The target was a B12-binding domain-containing protein from the Terrabacteria group.

Target sequence: MAQQRKKIKVLLAQFPLETHSRGMFTVAGQLRDAGMEVVLIGNELPERVIETAIQEDVDVIGISTYCGGELALGSDLLKAAEEKGIKDSTVFLMGGIFPPKDIPKLKEMGFSNTFLSATREEIVSCIEKAVAEKRGAS

Starting minibinder sequence: MTLDEILAELIEFFKDRDPEMVDILRQIARFFPRGTPTVKQFVIDMLEERAAQSPEEHARHIRRLIKVMKQ

Predicted complex (target, then binder):
């Protein structure tokens, strides 16, 4: 596929025990309206998110978290991604509600962007830029 | 008492009192047994926080669950 025009495929998930999904459904709609393909899998264990991402051949993994776990379970997610060989080729995003002090830690771990209050346009633009960079670097 | 037995008991208790807790209990049934130590500790920590935010009657039930989960 042409690197510049390949449709972006996004996997959206929540970590276990998340009970609020409205934001994730809203983001899914926004991404689809922007011409992206979205796979929604809901609550799932970090390792299973990575397994699904491989099966679906996604460009982006977006995690929605409101109830904590962003650091501990985010770390498990990225460790699983590294073990399965997709960490460097996949864009990792985190959105929702979590302490702003966790943002530098999440970025250091490998979540290239975090969204506490981003607009639709900011999320879409961020994904398009990040995927283009990954596709250009490979 | 097994994890499945206490989860079933608490789902029955909370179904008319706290639907969000019922969702949490069902997810624990699904995810806790298969979770890594990190996932299991996250679940326990979240329940401890929820117990601290709950009326004592609810908190006692949540603490019973935590005790079983730590066995």
């Amino acid at each position: 596929m042409a690197q510049q025009r390949k449709k972006i495929k996004v996997l959206l998930a929540q970590f276990p025990l998340e009970t609020h999904s409205r934001g994730m459904f809203t983001v899914a709609g926004q991404l689809r309206d922007a011409g992206m393909e979205v796979v929604l899998i809901g609550n799932e264990l970090p390792e299973r998110v990575i397994e699904t991402a491989i099966q679906e051949d996604v460009d982006v993994i977006g995690i929605s978290t409101y109830c904590g776990g962003e650091l501990a379970l985010g770390s498990d997610l990225l460790k699983a991604a590294e073990e399965k060989g997709i960490k460097d080729s996949t864009v990792f995003l985190m959105g929702g509600i979590f302490p702003p002090k966790d943002i530098p830690k999440l970025k250091e771990m490998g979540f290239s962007n975090t969204f506490l209050s981003a607009t639709r346009e900011e999320i879409v633009s961020c994904i398009e830029k990040a995927v283009a960079e990954k596709r250009g670097a490979s | 008492m097994t994890l499945d037995e206490i989860l079933a008991e608490l789902i029955e208790f909370f179904k008319d009192r706290d639907p969000e807790m019922v969702d949490i209990l069902r997810q624990i049934a699904r995810f806790f047994p298969r979770g890594t130590p990190t996932v299991k500790q996250f679940v326990i920590d979240m329940l401890e926080e929820r117990a601290a935010q709950s009326p004592e009657e609810h908190a006692r039930h949540i603490r019973r669950l935590i005790k079983v989960m730590k066995q």

All structures and binding effects described here were computed, and only experiments could confirm them.

## Step 1: Gly35 and Met46

With aspartate in place of Gly35 and leucine in place of Met46, the binder's predicted affinity fell sharply. Met46 had rested against the target's Leu17 and Cys67, while Gly35 had only grazed its Leu45. The variant could not be placed reliably on the target, and neither substitution could be blamed alone.

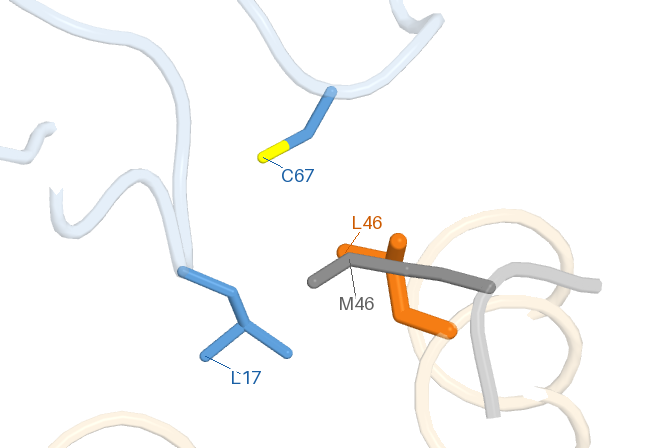
Leucine (orange) in place of binder Met46 (gray), with target Leu17 and Cys67 (blue). In every panel, a dashed line is a polar contact in that particular model; only those that persist from model to model count as bonds in the text.

## Step 2: Gln27

Threonine in place of Gln27 made the starting design far less likely to bind, by the model. The glutamine had hydrogen-bonded to target Asn43 and to the backbone of Leu17 and Glu18. No dependable complex emerged, perhaps because threonine was too short to bridge these loops.

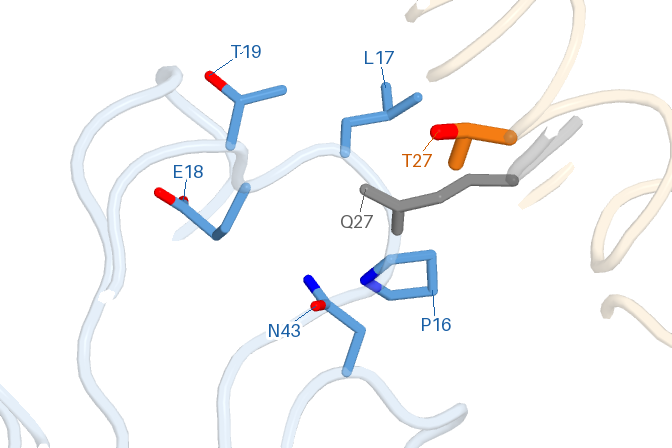
Threonine in place of binder Gln27, with target Leu17, Glu18 and Asn43.

## Step 3: Asp23 and Phe31

Proline in place of Asp23 and valine in place of Phe31 greatly reduced predicted binding. Asp23 had touched target Thr19, and Phe31 had covered target Pro16 and Asn43 to Leu45. The new arrangement was uncertain, but proline may have distorted the binder's second helix, and valine may have lacked reach.

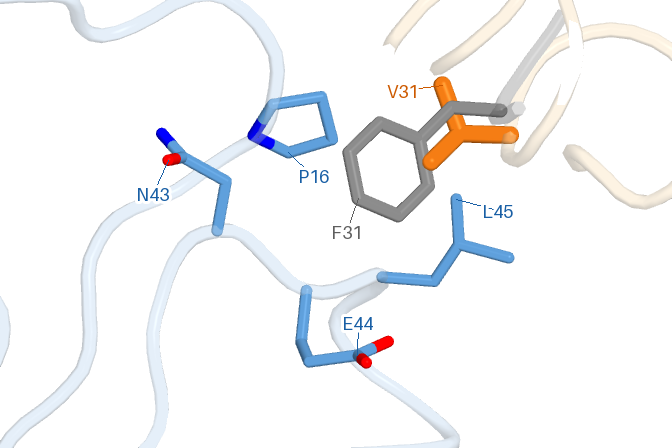
Valine in place of binder Phe31, with target Pro16, Asn43, Glu44 and Leu45.

## Step 4: Glu20, Arg30, Thr38 and Val39

This step put glutamine in place of Glu20, asparagine in place of Arg30, tryptophan in place of Thr38 and leucine in place of Val39. Predicted affinity fell steeply, and no convincing binding mode remained. Possible causes included losing Arg30's salt bridge to target Glu44, and crowding by tryptophan where threonine had met target Ala72 and Asp76.

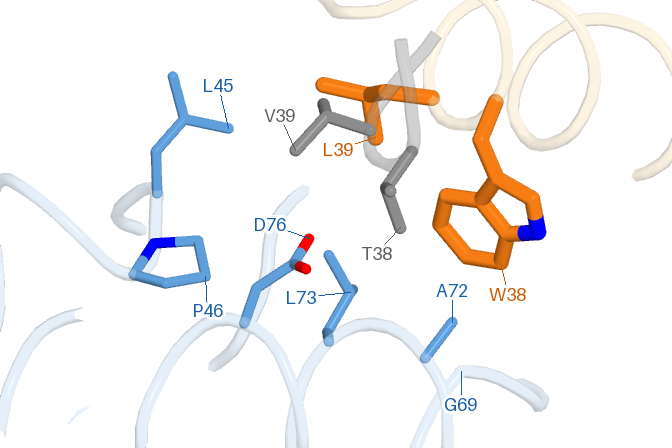
Tryptophan and leucine in place of binder Thr38 and Val39, with target Leu45, Ala72 and Asp76.

## Step 5: Asp23, Phe31, Val43 and His61

The starting design received glutamate in place of Asp23, leucine in place of Phe31, methionine in place of Val43 and alanine in place of His61. Predicted binding improved, making this the best design so far.

Glu23 and Leu31 kept their predecessors' contacts, position 61 had no lasting partner, and Val39 shifted from target Leu45 to Pro46. Met43 reached target Pro16 as well as Leu17. This wider nonpolar contact may have helped, although it was not tested alone.

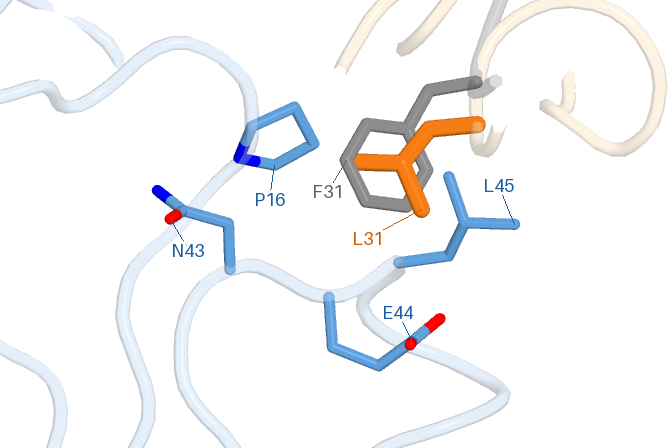
Leucine in place of binder Phe31, with target Pro16, Asn43, Glu44 and Leu45.

## Step 6: Glu20 and Gln27

Glutamine in place of Glu20 and methionine in place of Gln27 reduced predicted binding. Gln20 preserved the hydrogen bond to target Thr19. Met27 still lay against target Leu17 and Asn43 but made none of glutamine's hydrogen bonds, suggesting that this site needed polar groups as well as length.

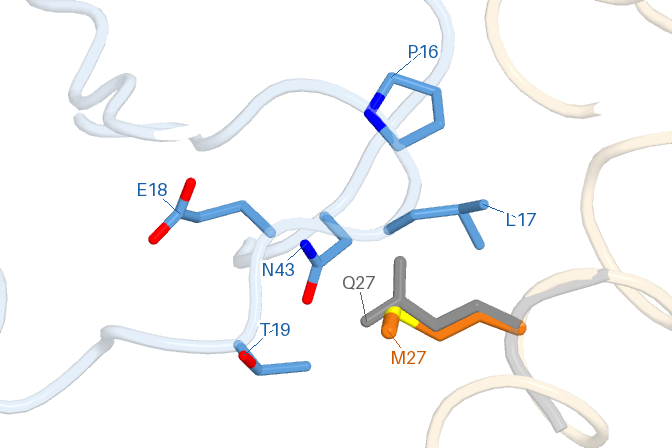
Methionine in place of binder Gln27, with target Leu17, Glu18 and Asn43.

## Step 7: Met46 and Glu49

With valine in place of Met46 and arginine in place of Glu49, predicted affinity rose, and both were carried forward. Valine stayed on target Leu17 but lost Cys67, which binder Phe42 now touched. Whereas Glu49 had lacked a stable partner, the longer arginine donated a hydrogen bond to the target's Cys67 backbone, a plausible source of the joint gain.

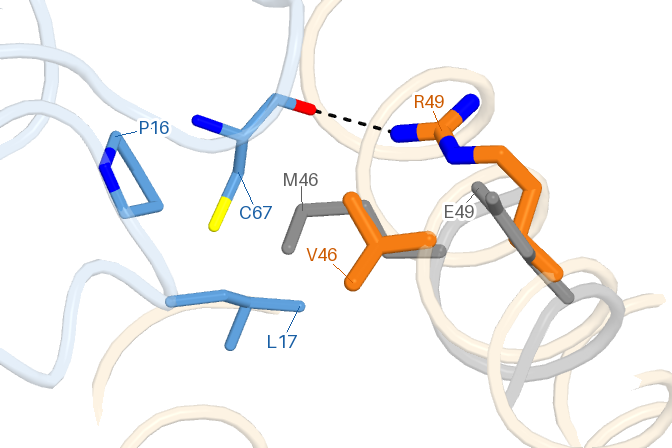
Valine and arginine in place of binder Met46 and Glu49, with target Pro16, Leu17 and Cys67.

## Step 8: Glu23, Arg30, Leu31 and Met43

Glutamine in place of Glu23, leucine in place of Arg30, asparagine in place of Leu31 and proline in place of Met43 left the design much less likely to bind, by the model. No reliable complex was obtained. Leucine could not replace the salt bridge to target Glu44, asparagine probably suited the target's nonpolar Pro16 and Leu45 poorly, and proline may have disrupted the binder's third helix.

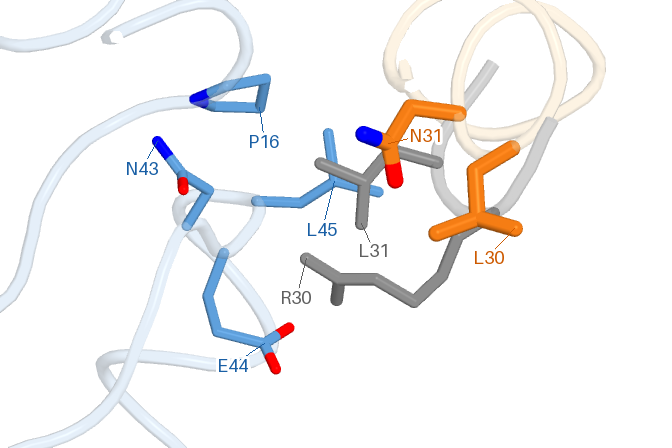
Leucine and asparagine in place of binder Arg30 and Leu31, with target Pro16, Asn43, Glu44 and Leu45.

## Step 9: Val46

Isoleucine in place of Val46 left predicted binding essentially unchanged. The extra carbon reached target Cys67, and binder Ile28 gained contact with target Leu17. These additions brought no evident benefit, and valine stayed.

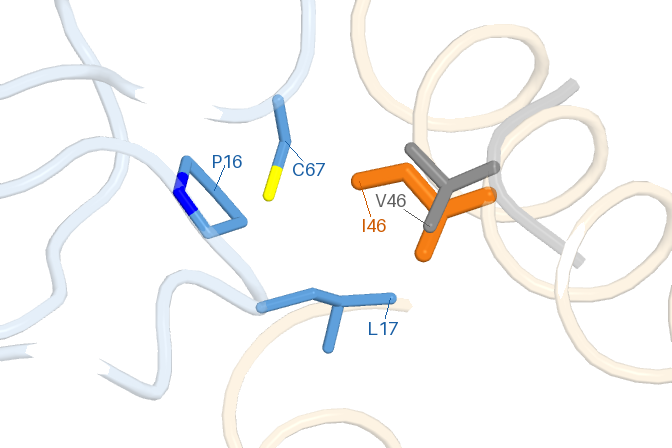
Isoleucine in place of binder Val46, with target Pro16, Leu17 and Cys67.

## Step 10: Arg34 and Met43

With leucine in place of Arg34 and valine in place of Met43, predicted affinity fell. Position 34 only skimmed the target in either form, while Val43 held target Leu17 but lost Pro16. This supported a role for methionine's reach, without isolating it.

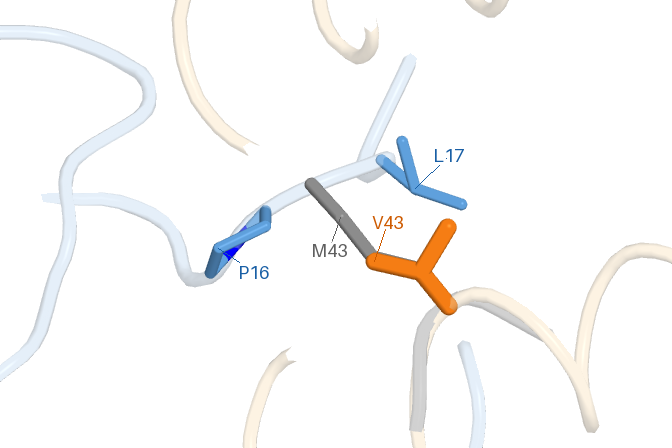
Valine in place of binder Met43, with target Pro16 and Leu17.

## Step 11: Phe42

Histidine in place of Phe42 improved predicted binding and gave a new best design so far. Histidine gave up target Gly68 and Gly69, kept Cys67 and Leu73, and settled against Pro16, hydrogen-bonding to its backbone. Binder Ile28, Thr38 and Val39 also gained contacts. A smaller, polar ring apparently suited a site where the target's backbone offered a partner that phenylalanine could not use.

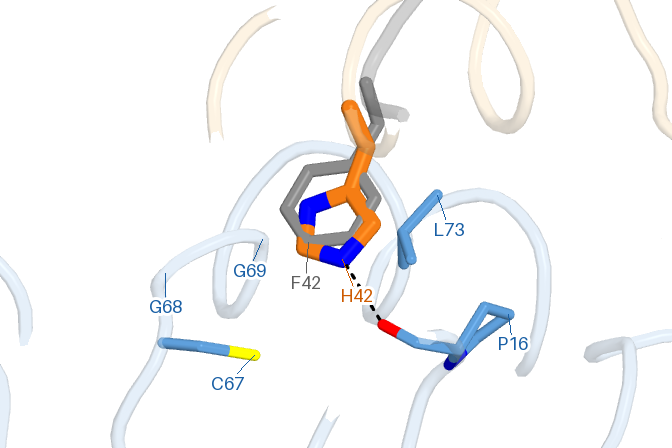
Histidine in place of binder Phe42, with target Pro16, Cys67, Gly68, Gly69 and Leu73.

## Step 12: Glu20, Ile24, Arg34 and Leu47

Arginine in place of Glu20, asparagine in place of Ile24, isoleucine in place of Arg34 and phenylalanine in place of Leu47 strongly reduced predicted binding. Positions 20 and 24 no longer packed against target Thr19, although Arg20 hydrogen-bonded to its backbone, and Gln27 lost its bond to target Glu18. Closer contact of Ile34 with target Leu45 and of Phe47 with target Leu17 seemingly failed to compensate.

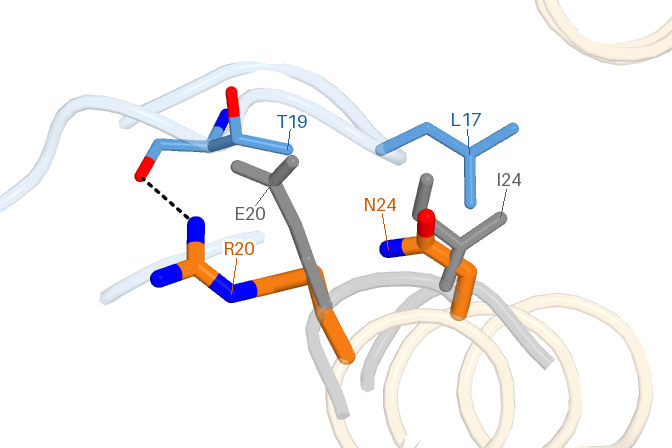
Arginine and asparagine in place of binder Glu20 and Ile24, with target Leu17 and Thr19.

## Step 13: Glu23, Ile28, Leu31 and His42

This variant had phenylalanine in place of Glu23, threonine in place of Ile28, tyrosine in place of Leu31 and glutamate in place of His42. Its predicted affinity fell far below that of the best design so far. Thr28 scarcely reached target Leu17, and Gln27 traded its backbone bonds to target Leu17 and Glu18 for Pro16. Glu42 bonded to target Gly69 instead of Pro16. The looser hold around Leu17 may have outweighed the new contacts.

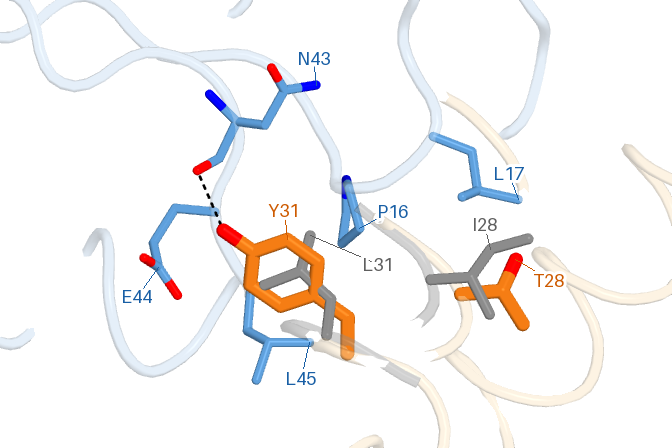
Threonine and tyrosine in place of binder Ile28 and Leu31, with target Pro16, Leu17 and Asn43.

## Step 14: Leu31 and Arg49

Tryptophan in place of Leu31 and lysine in place of Arg49 made the design less likely to bind, by the model. Lysine lost the backbone bond to target Cys67. Tryptophan added contact with target Glu44, but its bulk may have shifted the helix, since binder Glu20, Gln27 and Arg30 all lost hydrogen bonding.

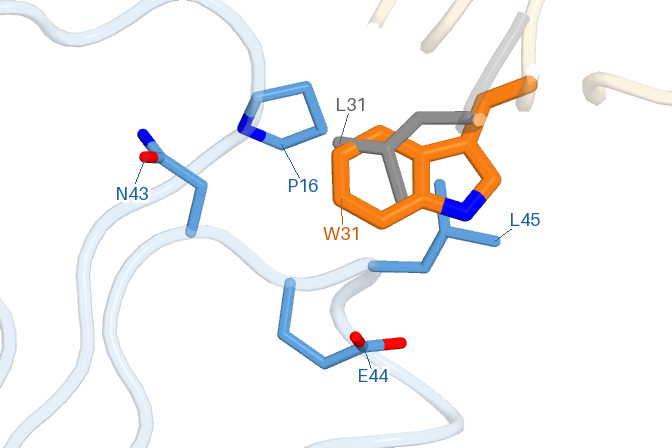
Tryptophan in place of binder Leu31, with target Pro16, Asn43, Glu44 and Leu45.

## Step 15: Ile28, Val39, Met43 and Arg49

With valine in place of Ile28, tryptophan in place of Val39, isoleucine in place of Met43 and asparagine in place of Arg49, predicted binding was greatly reduced. The binder's placement became uncertain. Tryptophan may have been too large beside target Leu45 and Pro46, and asparagine too short to reach target Cys67.

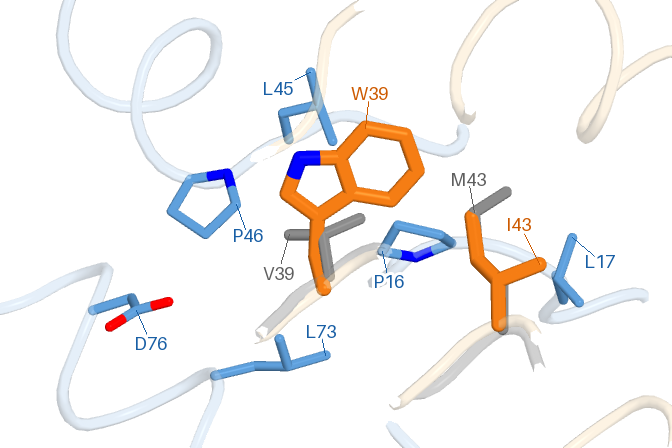
Tryptophan and isoleucine in place of binder Val39 and Met43, with target Pro16, Leu17, Leu45 and Pro46.

## Step 16: Ile6 and Pro19

Valine in place of Ile6 and alanine in place of Pro19 left predicted affinity about the same, and neither was kept. Both positions lacked persistent target contacts before and after.

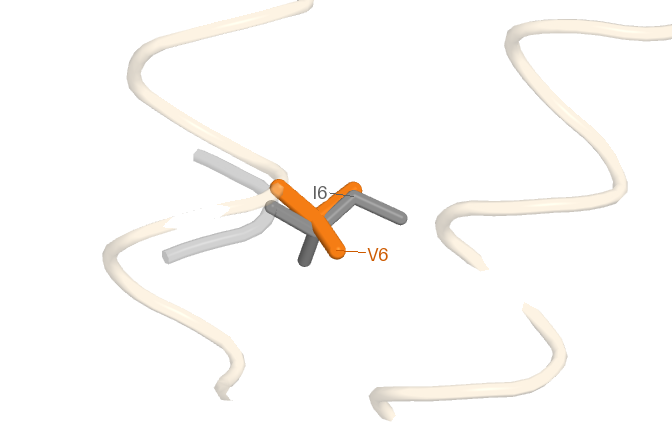
Valine in place of binder Ile6, with no target residue near enough to show.

## Step 17: Asp18 and Ile28

With serine in place of Asp18 and valine in place of Ile28, predicted binding was effectively unchanged, and the pair was not retained. Position 18 remained outside the interface. Valine preserved the contact with target Leu17, which binder Leu47 now joined, suggesting that a smaller aliphatic residue sufficed.

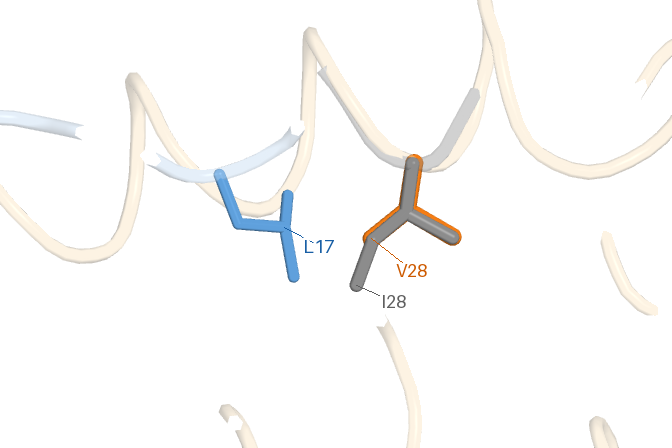
Valine in place of binder Ile28, with target Leu17.

## The resulting design and the target's preferences

The best design overall arose in step 11 and also carried the substitutions of steps 5 and 7. Its interface was modelled with confidence, and its predicted binding was much improved over the start.

Final sequence: MTLDEILAELIEFFKDRDPEMVEILRQIARLFPRGTPTVKQHMIDVLERRAAQSPEEHARAIRRLIKVMKQ

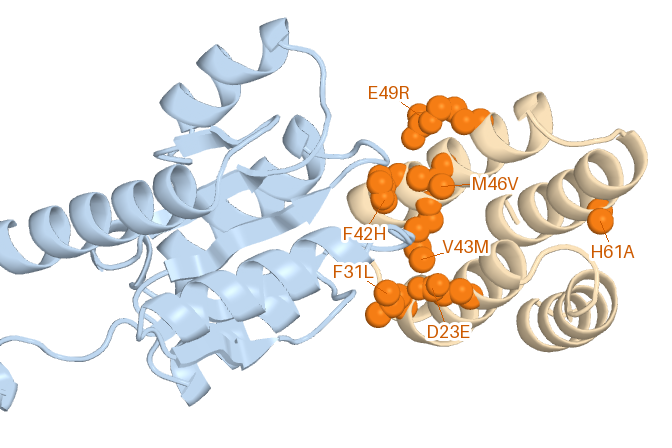
The final complex, with the target pale blue, the binder pale orange and the substituted side chains as orange spheres.

The predictions favored surrounding the target's Pro16, Leu17 and Leu45 with moderately sized nonpolar side chains: binder Ile24, Ile28, Leu31, Val39, Met43 and Val46. Either valine or isoleucine served at positions 28 and 46. They also favored hydrogen bonds to the target's loop backbone, from Gln27 to Leu17 and Glu18, His42 to Pro16, and Arg49 to Cys67, with single substitutions supporting Gln27 and His42 most directly. Around these, binder Glu20 bonded to target Thr19, Arg30 paired with target Glu44, and the compact Thr38 met the target helix bearing Leu73.

The predictions disfavored a short or nonpolar residue at binder position 27. Combined substitutions argued more tentatively against proline within the contacting helices, tryptophan at 31, 38 or 39, polar residues at 24, 28 or 31, and the loss of arginine at 30 or 49.